# Fitting a minibinder to the molybdopterin synthase sulfur carrier subunit

The surface this binder covers has a hydrophobic middle, a short charged helix on one side and an exposed loop on the other, with a glycine-rich C-terminal tail running out from it. It belongs to the molybdopterin synthase sulfur carrier subunit from Chloroflexota.

Target sequence: MIKITIKFFAKIKEDIGHNEIELLLKSPTRISKVLEIISKDFGVDINSRKNYMYAKNLEYCKTSEILEDKDELAIIPPVSGGNQ

Starting 81-residue binder: SEEIKKAMKELVETFEKLQEVKNTDPKEALKLHLRFINLRAILRGAGFDEENGLDDPKVQGLPADEFMELYASKVKEVLNQ

Backbone model:
Amino acid sequence: MIKITIKFFAKIKEDIGHNEIELLLKSPTRISKVLEIISKDFGVDINSRKNYMYAKNLEYCKTSEILEDKDELAIIPPVSGGNQ
Amino acid sequence: SEEIKKAMKELVETFEKLQEVKNTDPKEALKLHLRFINLRAILRGAGFDEENGLDDPKVQGLPADEFMELYASKVKEVLNQ
Repeated sequence: MIKITIKFFAKIKEDIGHNEIELLLKSPTRISKVLEIISKDFGVDINSRKNYMYAKNLEYCKTSEILEDKDELAIIPPVSGGNQ
Repeated sequence: SEEIKKAMKELVETFEKLQEVKNTDPKEALKLHLRFINLRAILRGAGFDEENGLDDPKVQGLPADEFMELYASKVKEVLNQ
């Protein structure tokens, strides 16, 4: 089991209702699986947001990357166009 | 309000620091980028975008770097009044 911190920003933070959450996951787990889990658990479709970016431990990353214990994942909405 | 003015000052400072490090310290640049988007969300919630013409689709459609520069410039302008 690995423990991961997920950090939310701007509009996605408001929709989720938390600045951050922790998840206990089996290893190996890809970022894309985490996005699926969060979308299902909070009823927010993160996967449909094409303009979102992601960072693992403050380095931009792809959703195909594997998470390790104590990793921090930032879900980064665009700085503009959040007005809906 | 004092809360909104504080957020305005922090946004300008954040943008200026971001320009200083964006080509040399990618982790710090990312921290500052994330801080900027949170501060802008606060200002938008207070009506700043509408009050200052920043809700214009032409502005909203700018690339991120150009949007942030324009936004910070407008905030700085308002602070100096």

All structures and binding changes here are computed by a model, not measured. Each candidate is built on and compared with the template, meaning the best design so far. Target residues are always labelled as such, and all others are the binder's.

## Helix 2 and the target's charged helix

Assuming the binder acquires p.Asn38Asp + p.Ala41Ser + p.Phe67Tyr, the complex is predicted to be far more stable. Asp38 keeps asparagine's contact with target Phe9 and its hydrogen bond to the backbone of target Ala10, and adds a salt bridge to target Lys13. Ser41 still meets target Ala10, and Tyr67 in helix 5 still covers target Val79 and Ser80, though Ile37 loses target Pro77. The new charge pair is a plausible cause, but it is not tested alone. All three edits enter the template.

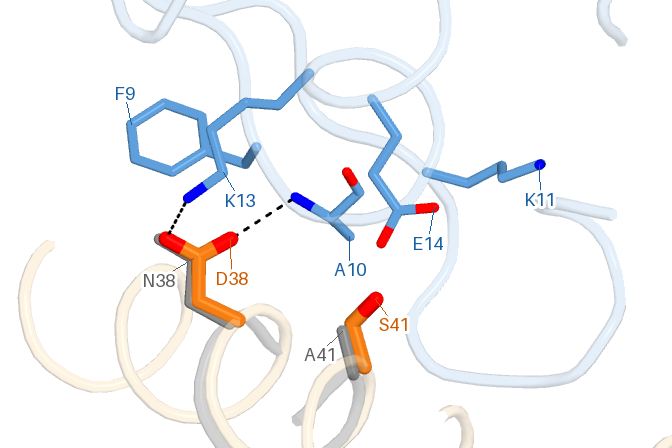
Close-up of p.Asn38Asp + p.Ala41Ser, with old side chains gray, new ones orange, and target Phe9, Ala10, Lys13 and Glu14 blue. These views use one predicted model apiece and draw its polar contacts as dashes; only those that persist from model to model count as bonds in the text.

## The hydrophobic middle and the tail

For p.Leu30Phe + p.Phe36Leu + p.Gln60Ser, the predicted call is greatly reduced binding. In the template, Leu30 lies against target Leu58 and Tyr60, Phe36 meets target Val79, and the backbone of Gln60 in helix 4 hydrogen-bonds to target Ser80. The model cannot place this candidate reliably, so crowding by the larger Phe30 is only a guess.

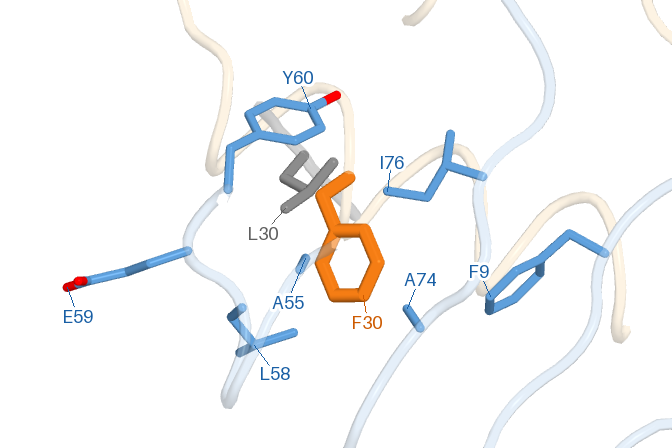
The p.Leu30Phe edit among target Leu58, Tyr60 and Ile76.

The pair p.Leu34Ile + p.Gln60Phe makes predicted binding much weaker. Like leucine, Ile34 touches target Phe9 and Ile76, but nearby Ile37 loses target Phe9, and Arg44 loses its hydrogen bond to target Asn83. Phe60 rests against target Gly81 and bonds to it backbone to backbone, while the Leu62 backbone takes over the bond to target Ser80. Either isoleucine's different branching or the shifted tail contacts could be responsible.

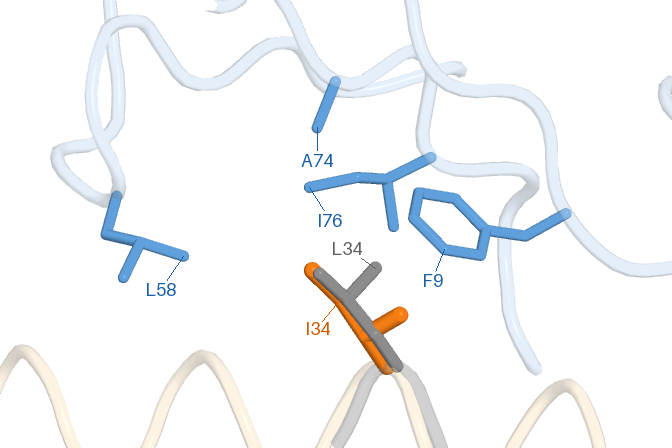
The p.Leu34Ile edit beside target Phe9, Leu58 and Ile76.

Combining p.Arg40Lys + p.Gln60Tyr yields a binder expected to grip about as firmly as the template. Arg40 only grazes the tail, whereas Lys40 hydrogen-bonds to the backbone of target Ser80. Tyr60 gives up a backbone bond to that serine and leans against it and target Asn83. Gain and loss may cancel, and neither edit is kept.

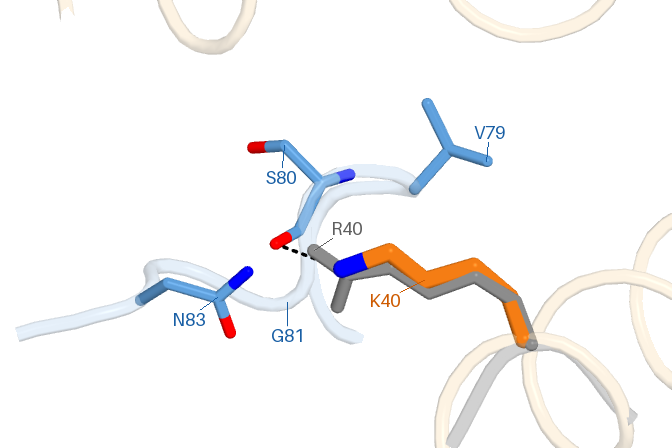
The p.Arg40Lys edit near target Val79, Ser80, Gly81 and Asn83.

## Along the binding face of helix 2

With p.Lys27Trp + p.Ile37Tyr, the modelled complex is far less stable. Lys27 normally lies along target Leu58 and Glu59, forming a salt bridge with the latter, while Ile37 sits between target Phe9 and Val79. No dependable arrangement emerges, but tryptophan cannot supply the charge, and tyrosine may be too large for its site.

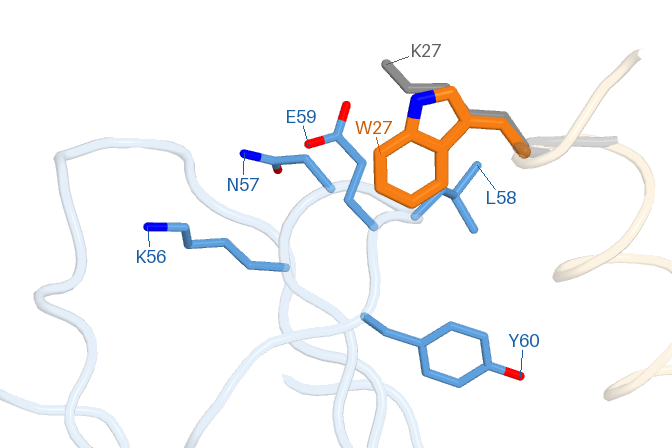
The p.Lys27Trp edit, laid onto the template's pose, near target Leu58, Glu59 and Tyr60.

Next is p.Leu30Phe + p.Leu34Phe + p.Phe36Trp, and the prediction is sharply reduced binding. The original side chains cover target Leu58 and Tyr60, target Phe9 and Ile76, and target Val79, respectively. All three become bulkier, and the binder's placement becomes uncertain. Shape probably matters here as well as hydrophobicity.

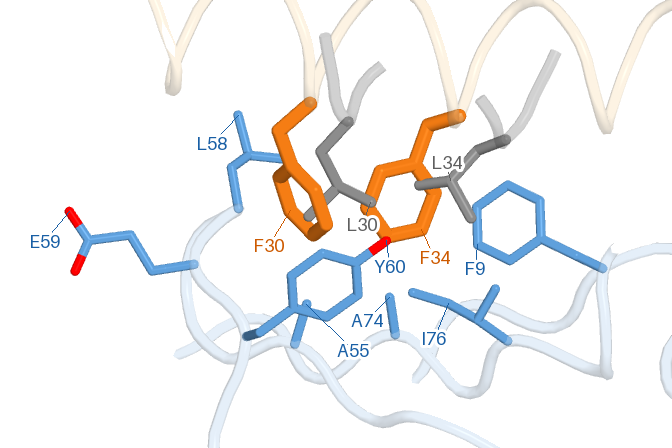
The p.Leu30Phe + p.Leu34Phe edits facing target Phe9, Leu58, Tyr60 and Ile76.

Introducing p.Asp38Val + p.Ala64Ile makes computed binding far weaker. Valine has neither aspartate's charge for target Lys13 nor a polar side chain for the backbone of target Ala10. Ala64 in helix 5 only brushes target Val79, which need not mean there is room for isoleucine. Without a trustworthy structure, both explanations remain inferences.

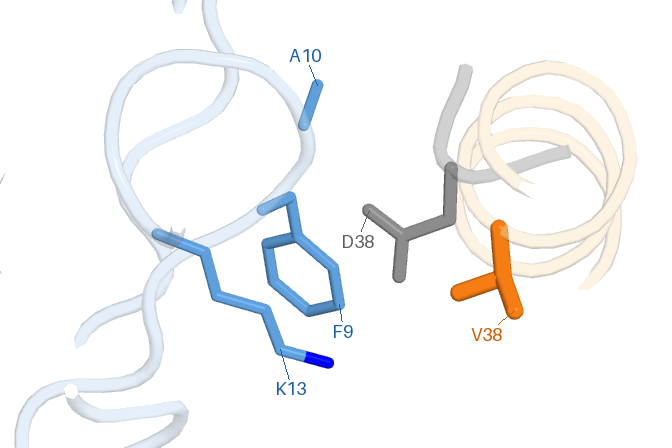
The p.Asp38Val edit beside target Phe9, Ala10 and Lys13.

The set p.Lys27Leu + p.Asp38Phe + p.Arg44Ser yields a binder predicted to hold much less firmly than the template. It removes the charges paired with target Glu59 and Lys13, along with the arginine that reaches target Asn83. The model settles on no clear binding mode, perhaps because helix 2 loses both salt bridges.

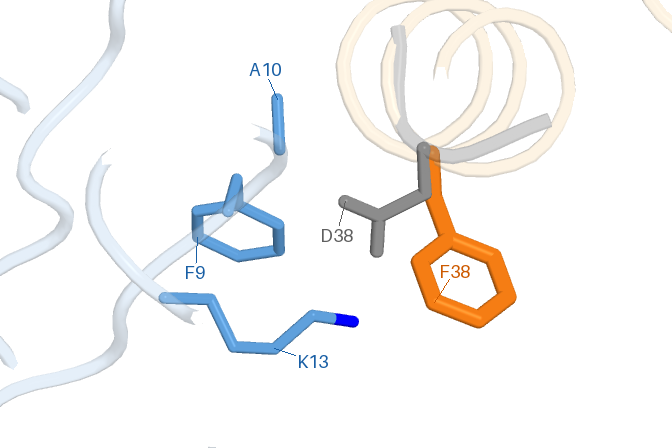
The p.Asp38Phe edit, laid onto the template's pose, with target Phe9, Ala10 and Lys13.

If the binder takes on p.Leu30Phe + p.Leu34Gly + p.Ala64Leu, the complex is expected to be much less stable. Gly34 offers no side chain to target Phe9 and Ile76, and glycine tends to loosen helices. The other edits add bulk near target Leu58 and Val79. The new contacts are too uncertain to separate these effects.

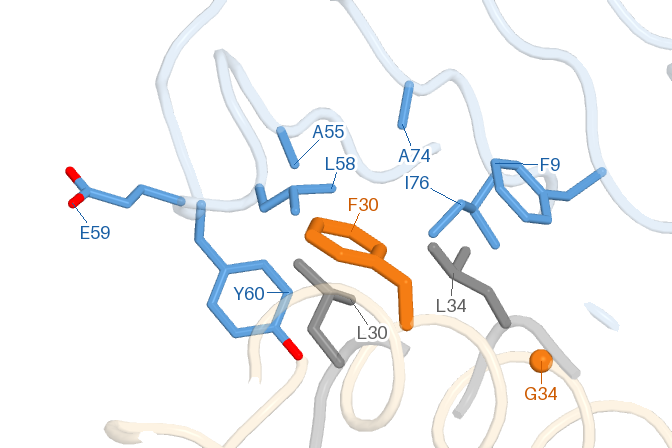
The p.Leu30Phe + p.Leu34Gly edits opposite target Phe9, Leu58, Tyr60 and Ile76.

For p.Asp38Met + p.Ser41Asn + p.Arg44Lys, the computed call is a large loss of binding. Methionine cannot form the salt bridge to target Lys13, asparagine adds bulk beside target Ala10, and lysine may not reproduce arginine's bond to target Asn83. This candidate cannot be positioned with confidence, but the result fits a preference for aspartate at 38.

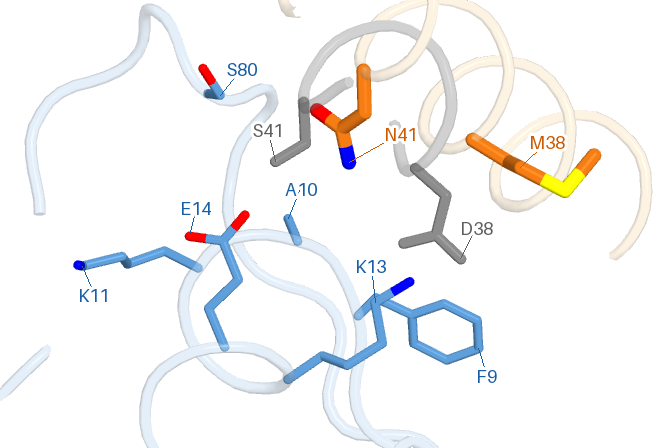
The p.Asp38Met + p.Ser41Asn edits near target Phe9, Ala10, Lys13 and Glu14.

## The rim, from tail to exposed loop

Together, p.Lys9Glu + p.Arg40Gln make predicted binding stronger. Where arginine only skims the tail, Gln40 hydrogen-bonds to the backbone of target Val79. Ser41 gains a bond to target Glu14, while Phe36 loses target Val79 and Arg44 loses target Asn83. Position 9 in helix 1 has no steady target contact before or after, so Gln40 is the likelier contributor, though an indirect charge effect is possible. Both edits join the template.

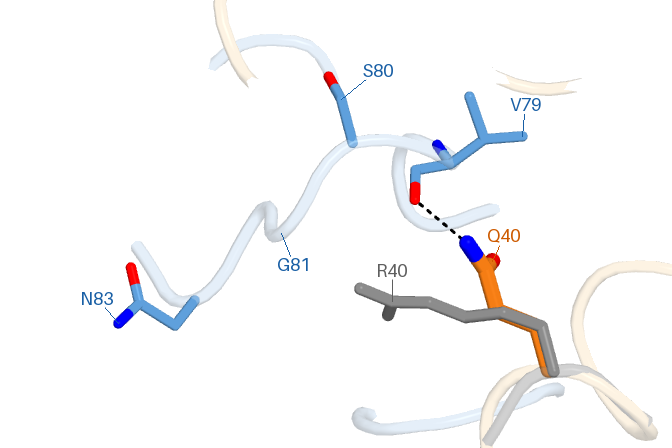
The p.Arg40Gln edit alongside target Val79, Ser80, Gly81 and Asn83.

Applying p.Lys27Met + p.Leu34Ile yields a binder modelled to grip far less firmly than the new template. Met27 keeps target Leu58 but loses the salt bridge to target Glu59. Ile34 retains target Phe9 and Ile76, and His33 picks up target Met53. Ile37 loses target Phe9 in both candidates carrying Ile34, suggesting that branching next to the backbone disturbs the neighboring helical turn.

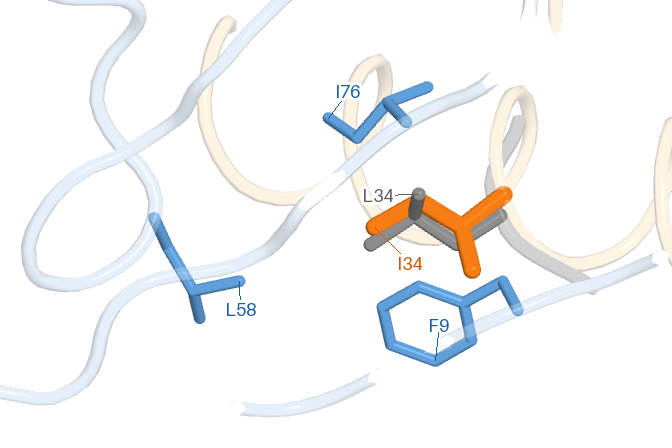
The p.Leu34Ile edit with target Phe9, Leu58 and Ile76.

Given p.Leu30Met + p.Gln40Asn + p.Arg44Tyr, the complex is predicted to be less stable. Met30 adds target Ala55 and Ile76 to leucine's contacts, Tyr44 settles against target Gly81, and Phe36 regains target Val79. However, the shorter Asn40 loses the backbone bond to target Val79, Ser41 loses target Glu14, and Ile37 loses target Ala10. The extra packing apparently fails to cover those losses.

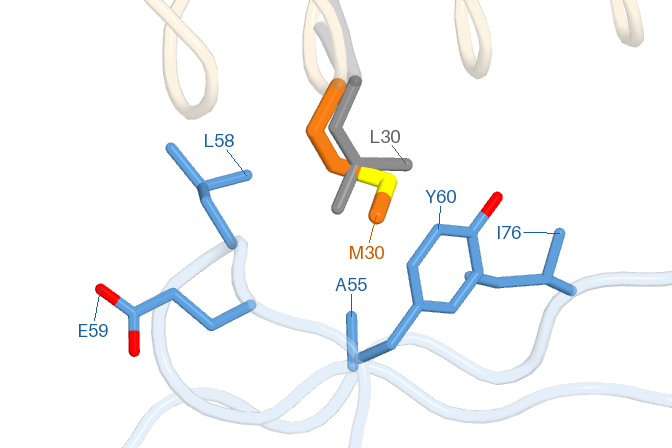
The p.Leu30Met edit among target Ala55, Leu58, Tyr60 and Ile76.

## Helix 5 and its partners at the interface

On p.Lys27Tyr + p.Asp38Gln + p.Ala64Trp, the predicted call is severely reduced binding. Tyrosine and glutamine can hydrogen-bond, but lack the charges that pair with target Glu59 and Lys13. Trp64 may also crowd the space near target Val79. The model offers no convincing complex in which to check this.

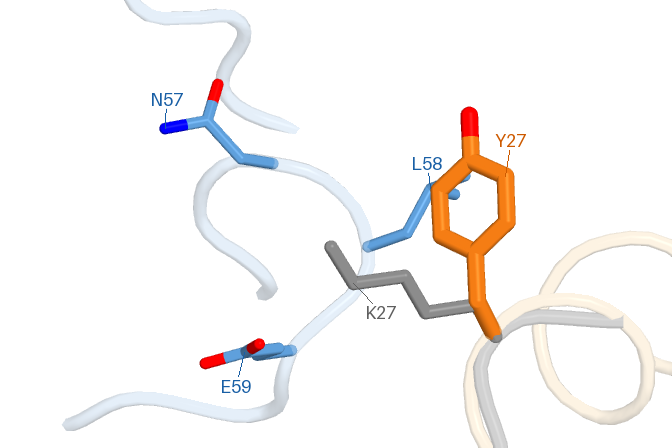
The p.Lys27Tyr edit, laid onto the template's pose, beside target Asn57, Leu58 and Glu59.

The combination p.Ser41Trp + p.Tyr67Leu + p.Met68Tyr makes modelled binding weaker. Trp41 keeps serine's partners and adds target Lys11. Leu67 and Tyr68 both touch target Val79, but position 67 loses target Ser80. Elsewhere, Ile37 trades target Ala10 for target Pro77, Gln60 gains a bond to target Ser80, and Gln40 loses its bond to target Val79. These mixed changes point to no single cause.

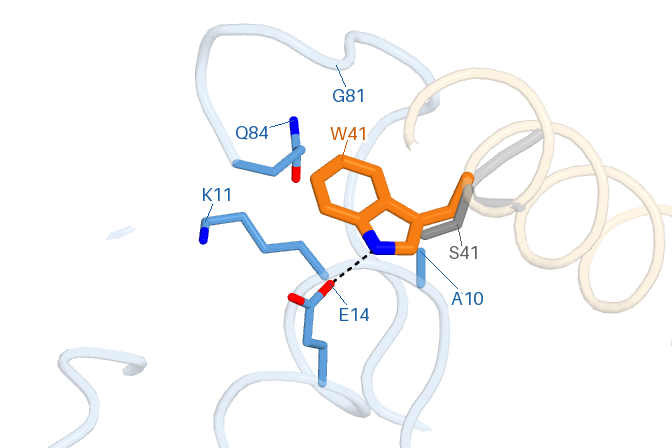
The p.Ser41Trp edit near target Ala10, Lys11 and Glu14.

Making p.Gln60Tyr + p.Tyr67Phe yields a binder expected to grip much less firmly than the template. Tyr60 touches target Ser80 without the former backbone bond, while Phe67 still covers target Val79 and Ser80. The bonds from Gln40 to target Val79 and from Ser41 to target Glu14 also disappear. Because Tyr60 is tolerated alongside Lys40 in the earlier template, the Tyr67 hydroxyl may matter, or Tyr60's effect may depend on position 40.

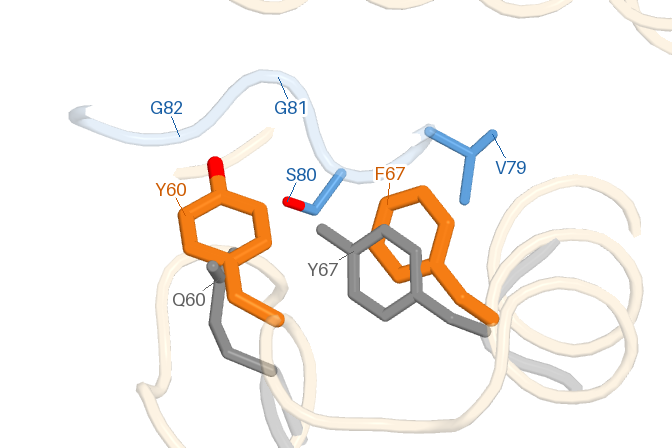
The p.Gln60Tyr + p.Tyr67Phe edits along target Val79, Ser80, Gly81 and Gly82.

## What this target wants

The best design carries p.Lys9Glu + p.Asn38Asp + p.Arg40Gln + p.Ala41Ser + p.Phe67Tyr and is predicted to bind far better than the start.

Its sequence: SEEIKKAMEELVETFEKLQEVKNTDPKEALKLHLRFIDLQSILRGAGFDEENGLDDPKVQGLPADEYMELYASKVKEVLNQ

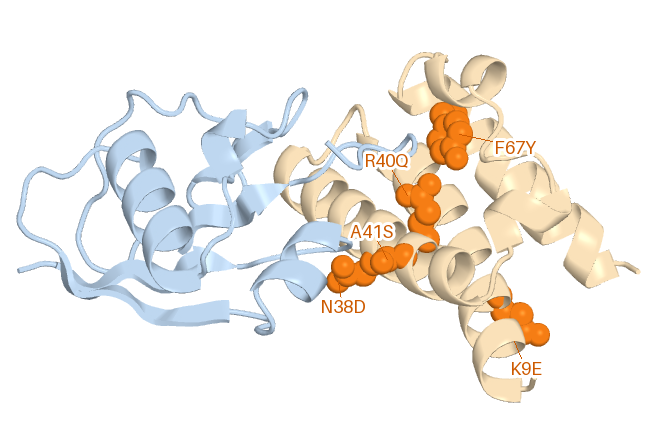
The whole final complex, with the target pale blue, the binder pale orange and side chains that differ from the start as orange spheres.

The predictions favor a helix with an aliphatic center: Leu30 against target Leu58 and Tyr60, Leu34 against target Phe9 and Ile76, and Ile37 against target Phe9, Ala10 and Val79. Complementary charges flank it, Lys27 for target Glu59 and Asp38 for target Lys13. At the rim, they favor hydrogen bonds from Gln40 to the backbone of target Val79, Ser41 to target Glu14, and the Gln60 backbone to target Ser80, with Tyr67 and Met68 covering target Val79.

They disfavor removing either salt bridge, putting aromatics at 30 or 37, replacing Leu34, enlarging Ala64, and trading rim hydrogen bonds for bulk. Every candidate combines several edits, so each single-position preference remains an inference.